# A minibinder against Azospirillum lysozyme

The target was a lysozyme from Azospirillum, possibly one domain of a larger protein. The site was bordered by two pairs of strands with their connecting loops, and included several helices and a proline-rich stretch.

Target sequence: MTKPVCSAAVEMVKHFEGLYLRAYKCPAGVWTCGWGATGDGVTPTTVWTREQAEARLAADLAEAADDVDRYVKVPLNDDERGALSSFTFNLGGGALASSTLLRLLNSGDMAGAAGQFGRWTKATVNGKAVDLAGLVSRRSAEAALFQGRDWTDVAPAVPDPQPQAVTAPAGPDGDRIKRIQSIVGVVPDGHYGPLTKAAVSRWQTAHSLQADGVVGPRTAAAMGL

Starting binder, 91 residues: MKKSKKYRLVEILKEDKDGKKITQVFENEDGEESVLDIEINPDEFDEENGSELKLKFEVGDEEKVVEKVPYSKKSAYRLIRQILYDLFGLI

In silico complex, binder last:
Amino acid sequence: MTKPVCSAAVEMVKHFEGLYLRAYKCPAGVWTCGWGATGDGVTPTTVWTREQAEARLAADLAEAADDVDRYVKVPLNDDERGALSSFTFNLGGGALASSTLLRLLNSGDMAGAAGQFGRWTKATVNGKAVDLAGLVSRRSAEAALFQGRDWTDVAPAVPDPQPQAVTAPAGPDGDRIKRIQSIVGVVPDGHYGPLTKAAVSRWQTAHSLQADGVVGPRTAAAMGL
Amino acid sequence: MKKSKKYRLVEILKEDKDGKKITQVFENEDGEESVLDIEINPDEFDEENGSELKLKFEVGDEEKVVEKVPYSKKSAYRLIRQILYDLFGLI
Repeated sequence: MTKPVCSAAVEMVKHFEGLYLRAYKCPAGVWTCGWGATGDGVTPTTVWTREQAEARLAADLAEAADDVDRYVKVPLNDDERGALSSFTFNLGGGALASSTLLRLLNSGDMAGAAGQFGRWTKATVNGKAVDLAGLVSRRSAEAALFQGRDWTDVAPAVPDPQPQAVTAPAGPDGDRIKRIQSIVGVVPDGHYGPLTKAAVSRWQTAHSLQADGVVGPRTAAAMGL
Repeated sequence: MKKSKKYRLVEILKEDKDGKKITQVFENEDGEESVLDIEINPDEFDEENGSELKLKFEVGDEEKVVEKVPYSKKSAYRLIRQILYDLFGLI
């Protein structure tokens, strides 16, 4: 049995992942439940107790910790192992395996390894490398834990909001959308998509409204809604 | 970077059979809609060198494209969810 990831690291991951006990389709396009769980055991109808979500997180973190235990060749205390398990949970075992962080760690350079967490904060957006504030906060918390510090001291003062469950709109929202679609001259399929948005924008222009492609209060009034 | 609002999923325009390509419509508190195009193929992920993502999100007249990030098959969706929340406020 894999040694459990320390409680400080578990709480840190919970902070950044948030909790949903009913499956929802997250913005990445997959069904998600619990503390960011996807894949096996997560279906559109999944509903978990808190205990089931906790058990799944423990299993998912244990998988990340297995990668840490496999790649790291030096002794780790619980905080160091927890921080690396969080890093691996977020970025994957391949990221750890290929990292300068791991090379420095395995040479015994703990301070150098701690300095490497901050390198994993970027995405390329429109051709430019951009620091993502959420990843900066997460890497800072992981580095703090790795160094035996309180990770909450370096985390943002205001945590990110919990994700909300969303429902694909075909019911009551679909009926309103069908009326809008009929007004603007597109197929009234009840789905407010790019074709509907473009048609609304054209309709707004023709009616001397702000052409943002959205039926807000002014546009709704103009449409008799 | 534009001042971000929170966006909720309101419509799925396209989802291919294997779920690797999806087009979603999100709506913020002001009723403004934006479109997210995602193509994610975990079976083709290069866990050693990272994988290319094409995440296109339209906000107003702007299109933002998120490209390569380092990730693995197991972490990809969690990381992408975090990126989308951080960049675009998608819930």

All structures were modeled, so every effect on binding is a prediction rather than a measurement. Each mutant was built from and compared with the parent sequence, the best design up to that point. Mutated residues belong to the binder, and the residues they touch belong to the target.

## The sheet and the helix

The first mutant combined L13I, V65N and I91L. L13 had packed on P194 and I91 on P163, while V65 hydrogen-bonded to N126 through its backbone. Predicted affinity fell sharply. No reliable complex emerged, leaving the cause unclear.

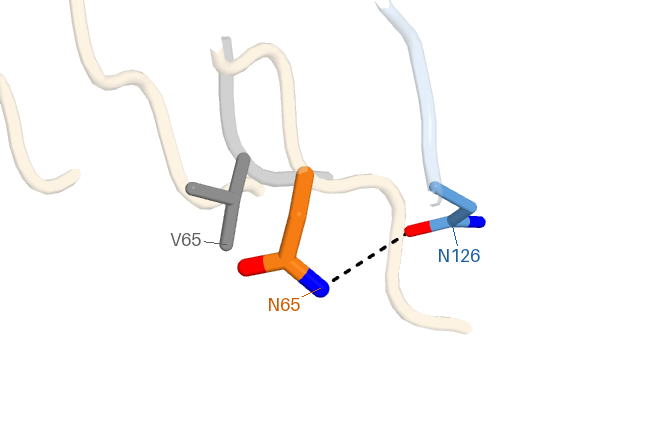
V65N beside target N126, with the old side chain gray, the new one orange and target residues blue. Here and below, any dashes link polar atoms that lie close in one sampled model; the text goes by what most predictions agree on, which may be fewer bonds.

Next came I12V, Y85R and D86E. I12 had rested on K25 and Y85 on D160 and P161; D86 had touched L132 and bonded to the G134 backbone. Predicted affinity fell. V12 and R85 only grazed the target, and although E86 also reached A133, the binder shifted. Lost packing may have contributed.

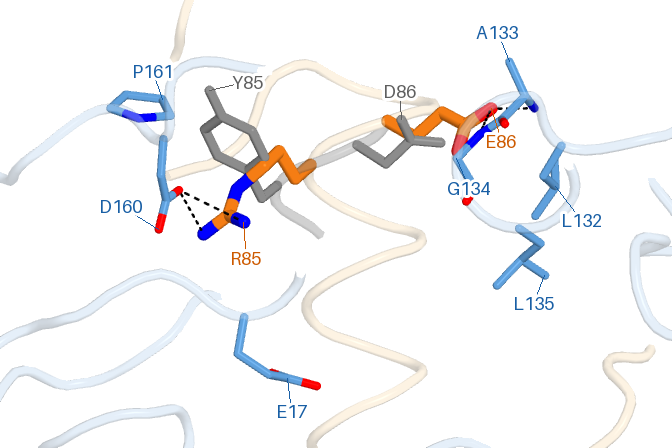
D86E and Y85R with target E17, L132–L135, D160 and P161.

F26Y, S75A and Q82I changed a contact with P27, a hydrogen bond to the G92 backbone, and bonds to N90 and R138, respectively. Predicted affinity dropped steeply, with no dependable pose. Alanine and isoleucine side chains cannot hydrogen-bond, a possible cost here.

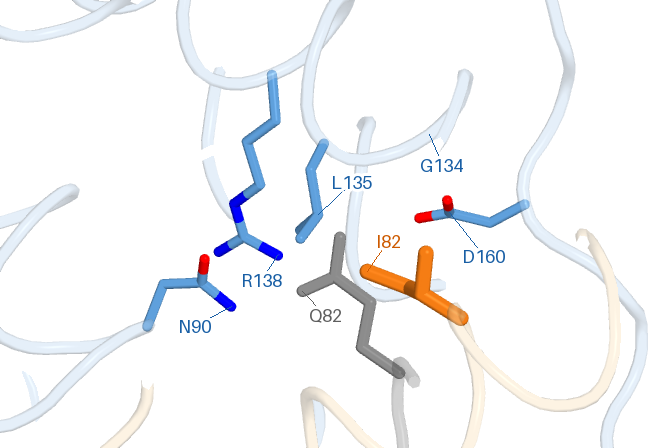
Q82I with target N90, G134, L135, R138 and D160.

V65N, S75A and D86E were then combined, at positions that had bonded to N126, G92 and G134. The fall in predicted affinity was large. N65 kept the backbone bonds and E86 added A133, but A75 traded its bond for packing on L91. The binder moved, and its K74 lost a salt bridge to target E63, so lost polar contacts perhaps mattered.

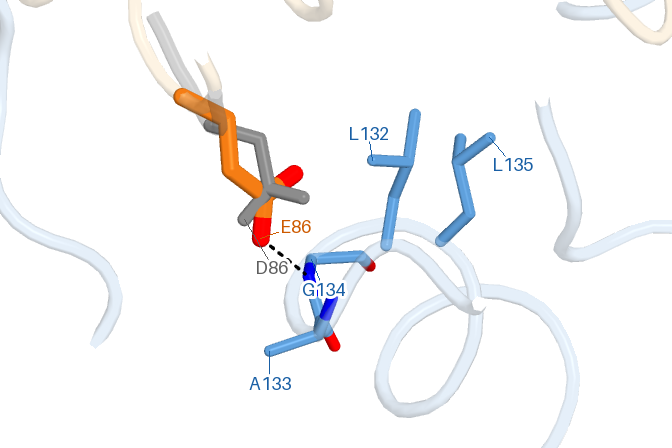
D86E with target L132–L135.

## The sheet face and the P27 loop

In the mutant with K6Q, F26Y and V35I, K6 had brushed P161, F26 had packed on P27, and V35 had no lasting partner. Predicted affinity declined. Neither Q6 nor I35 engaged the target, and Y26 only skimmed P27 in a shifted pose, suggesting looser packing.

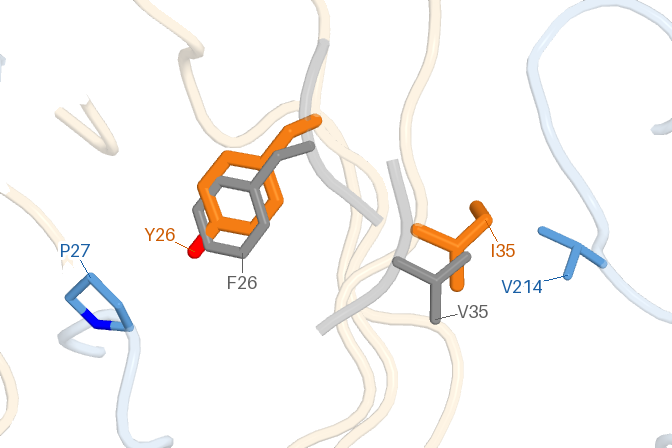
F26Y and V35I with target P27 and V214, the old binder overlaid on the new pose.

V35T paired a change at that unengaged position with D86E, where aspartate had met L132 and G134. Predicted affinity went down. T35 stayed clear of the target, and E86 again reached A133 as the pose moved. The longer acid may have displaced the helix, though it was not tested alone.

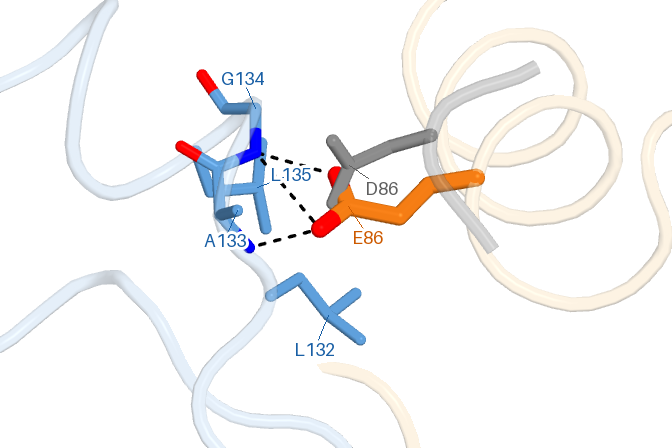
D86E beside target L132, A133, G134 and L135.

R8S, F26I and E33I replaced an arginine without steady contacts, the ring on P27, and a glutamate grazing K197. Predicted affinity plunged. The binder could not be placed reliably, and those few original contacts offered little explanation.

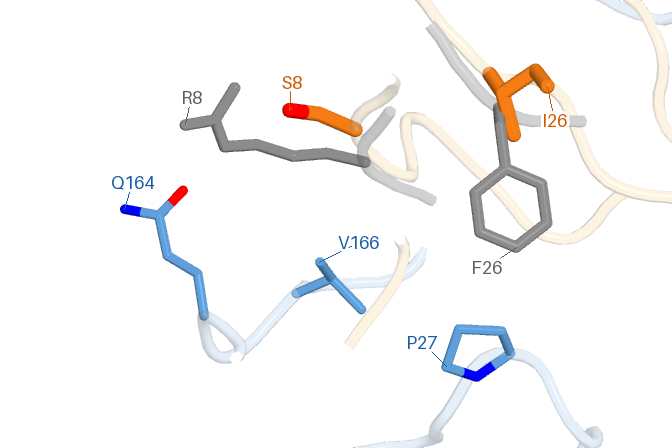
R8S and F26I overlaid on the parent's pose, with target P27, Q164 and V166.

L84F and L90H altered leucines that had both packed on P27. A steep fall in predicted affinity followed, without a credible complex. A bulkier ring or a polar histidine may have fitted poorly against the proline.

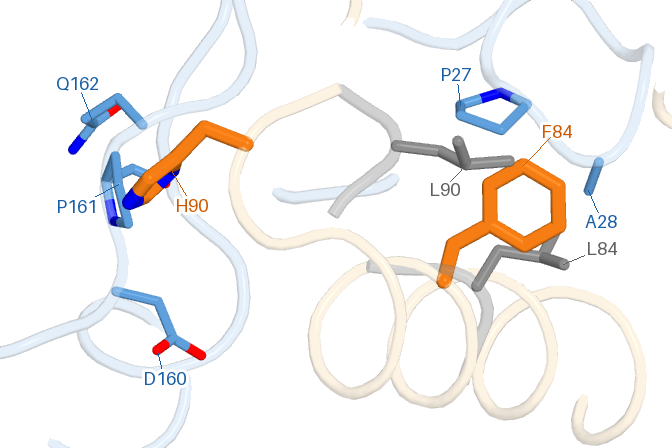
L90H and L84F overlaid on the parent's pose, with target P27, A28 and D160–Q162.

## The edge strand and its surroundings

K64L, V65N and K68Q all lay in the binder's sixth strand. K64 had packed on V125, V65 had paired with N126, and K68 had no stable contact. Predicted affinity rose, and this mutant became the parent sequence. L64 made only glancing contacts, but N65 added a side-chain bond to N126, and Q68 bonded to the K122 backbone and packed on A123. The pose shifted, giving salt bridges from binder K74 and R78 to target D60 and E17, while some other contacts disappeared. The amides plausibly reinforced the strand pairing, though V65N's earlier mutants showed that it was no guarantee.

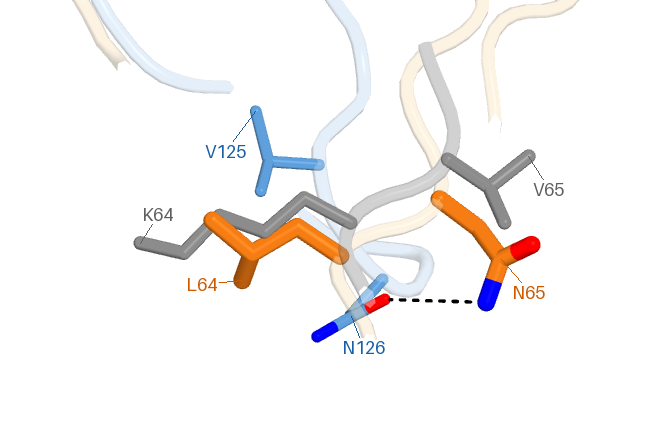
V65N and K64L with target V125 and N126.

E67Q and Y85K changed a residue paired with T124 and a ring lying on P161. Predicted affinity held about level, and the parent sequence stayed. Q67 kept the backbone pairing, which needs no particular side chain. K85 lost touch with the target, so the ring's packing seemed dispensable here.

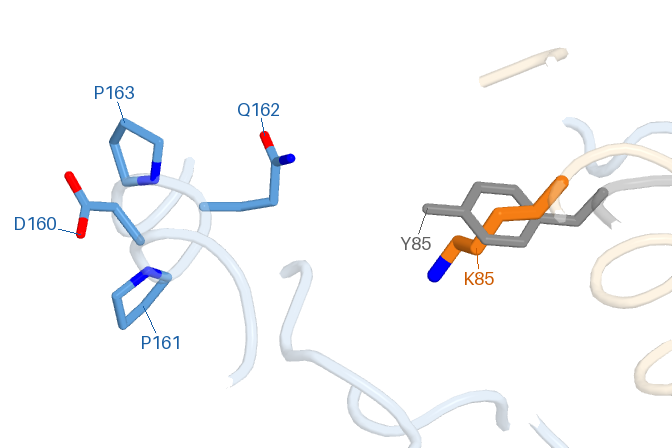
Y85K with target D160–P163.

R78A, D86K and L87V lay along the helix. R78 had bridged to E17 and bonded to F89, D86 had bonded to the A133 and G134 backbone, and L87 had packed on L132. Predicted affinity fell heavily, and no trustworthy pose remained. Removing the arginine, reversing the aspartate's charge or shortening the leucine could each have loosened the helix.

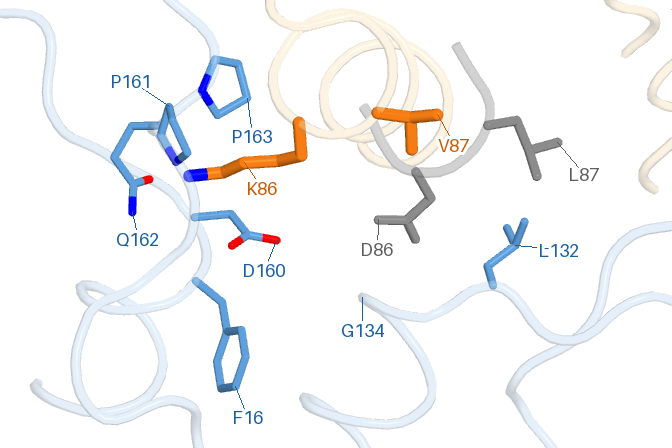
D86K and L87V overlaid on the parent's pose, with target F16, L132, G134 and D160–P163.

E15Q and F26Y replaced a salt bridge to K25 and a ring that by then had no steady contact. Predicted affinity climbed, and both mutations entered the parent sequence. Q15 gave up the bridge and Y26 just brushed P27, so the contacts did not explain the gain.

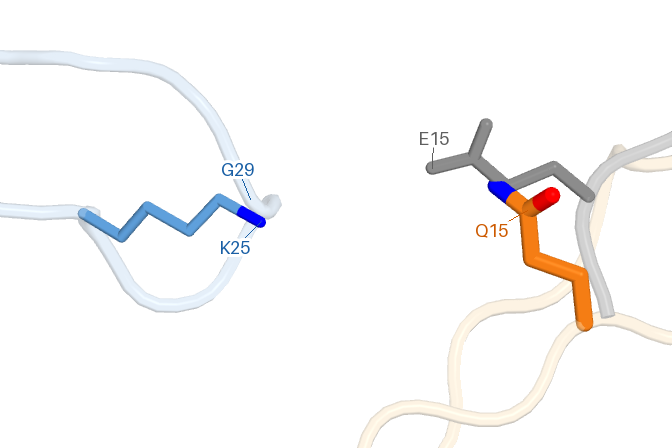
E15Q with target K25 and G29.

## The helix and its flanking contacts

Q24S, N65D and D86M changed residues that had hydrogen-bonded to P27, to N126, and to A133 and G134, respectively. Predicted affinity tumbled, with no convincing pose. Serine is shorter than glutamine, aspartate lacks asparagine's donor and methionine accepts hydrogen bonds poorly, so several bonds were probably at risk.

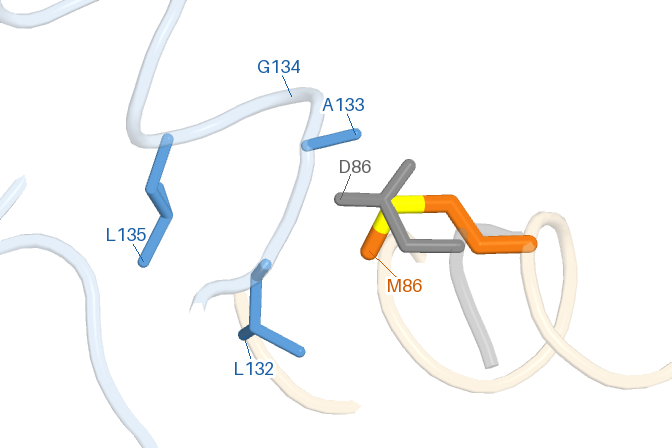
D86M overlaid on the parent's pose, with target L132–L135.

N41P and Y85R altered a loop residue with no regular partner and the tyrosine now on P159. Predicted affinity fell a long way, and the placement was unreliable. Since Y85K had been tolerated, arginine specifically or proline's constraint on the binder's loop seemed likelier causes than losing the ring.

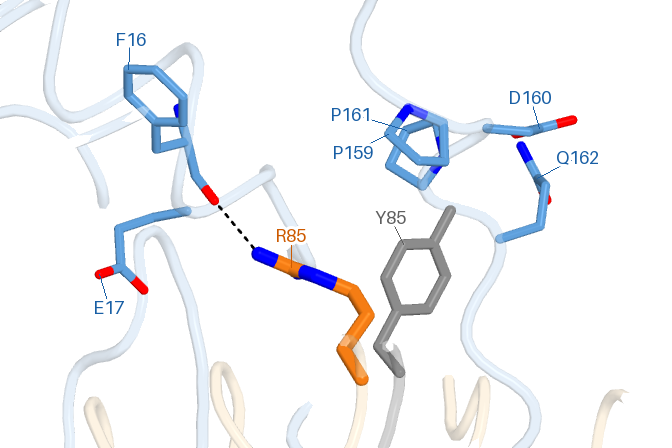
Y85R with target F16, E17 and P159–Q162.

Q24A and D86E replaced the glutamine that packed on and bonded to P27, and the aspartate at L132–G134. The result was a large drop in predicted affinity. A24 lost the target, while E86 kept the same partners in a shifted pose. The missing P27 contact probably added to any cost of the longer acid.

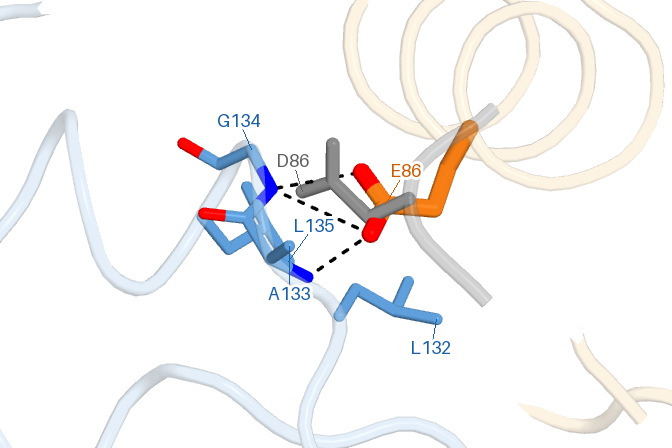
D86E against target L132–L135.

I38R, K74G and I83L came together. I38 had packed on P27, K74 had bridged to D60 and E63 despite nearby R56, and I83 had grazed L132. Predicted affinity sank steeply, without a reliable complex. Charge against the proline, lost salt bridges or a helix loosened by glycine were all possible reasons.

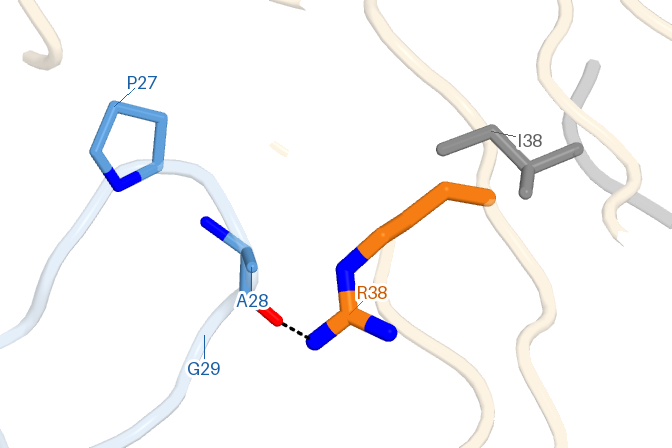
I38R with target P27, A28 and G29.

E63R and D86S changed the binder glutamate whose backbone bonded to N126 and the aspartate bonded to A133 and G134. Predicted affinity fell markedly. R63 kept its backbone bond, but S86 lost A133, and in the shifted pose binder K74 and R78 lost their bridges to target D60 and E17. The small, neutral serine may have held the helix less well.

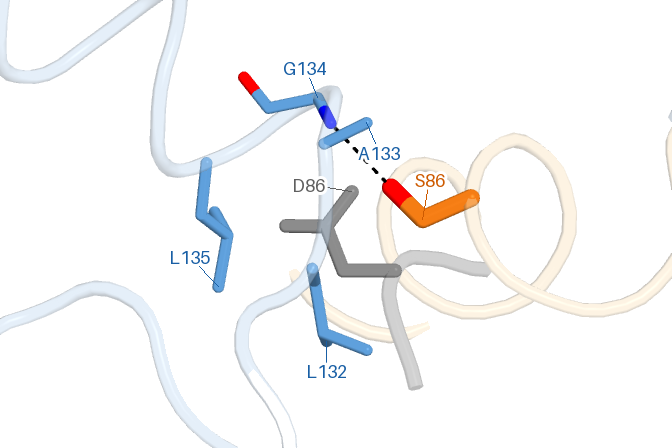
D86S with target L132–L135.

## The interface as a whole

The best design carried E15Q, F26Y, K64L, V65N and K68Q. Its modeled interface was confident, and its predicted affinity stood far above the start's.

Final binder: MKKSKKYRLVEILKQDKDGKKITQVYENEDGEESVLDIEINPDEFDEENGSELKLKFEVGDEELNVEQVPYSKKSAYRLIRQILYDLFGLI

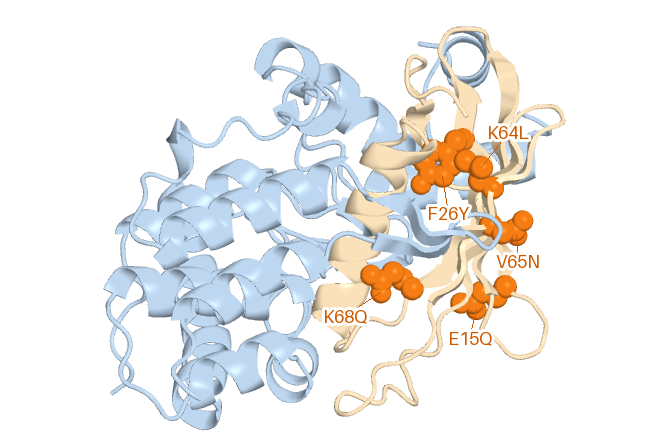
The final complex, with the target pale blue, the binder pale orange and the changed side chains as orange spheres.

Because mutations always came in groups, each position's role remained an inference. The predictions favored an edge strand paired with target K122–N126, with amides at binder positions 65 and 68. On the helix, they favored the basic K74 facing target D60 and E63, and R78 and R81 facing target E17. Binder S75 and Q82 suited the neighboring polar backbone, and L87 covered target L132. Around target P27, they favored keeping the binder's hydrogen-bonding Q24 and aliphatic I38 and L84.

Above all, they favored aspartate at binder position 86, against the target's A133–G134 backbone: predicted affinity fell in every mutant that put glutamate, lysine, methionine or serine there. They also disfavored shortening binder Q24, placing charge or extra bulk in the aliphatic positions around target P27, and stripping the helix of its polar anchors.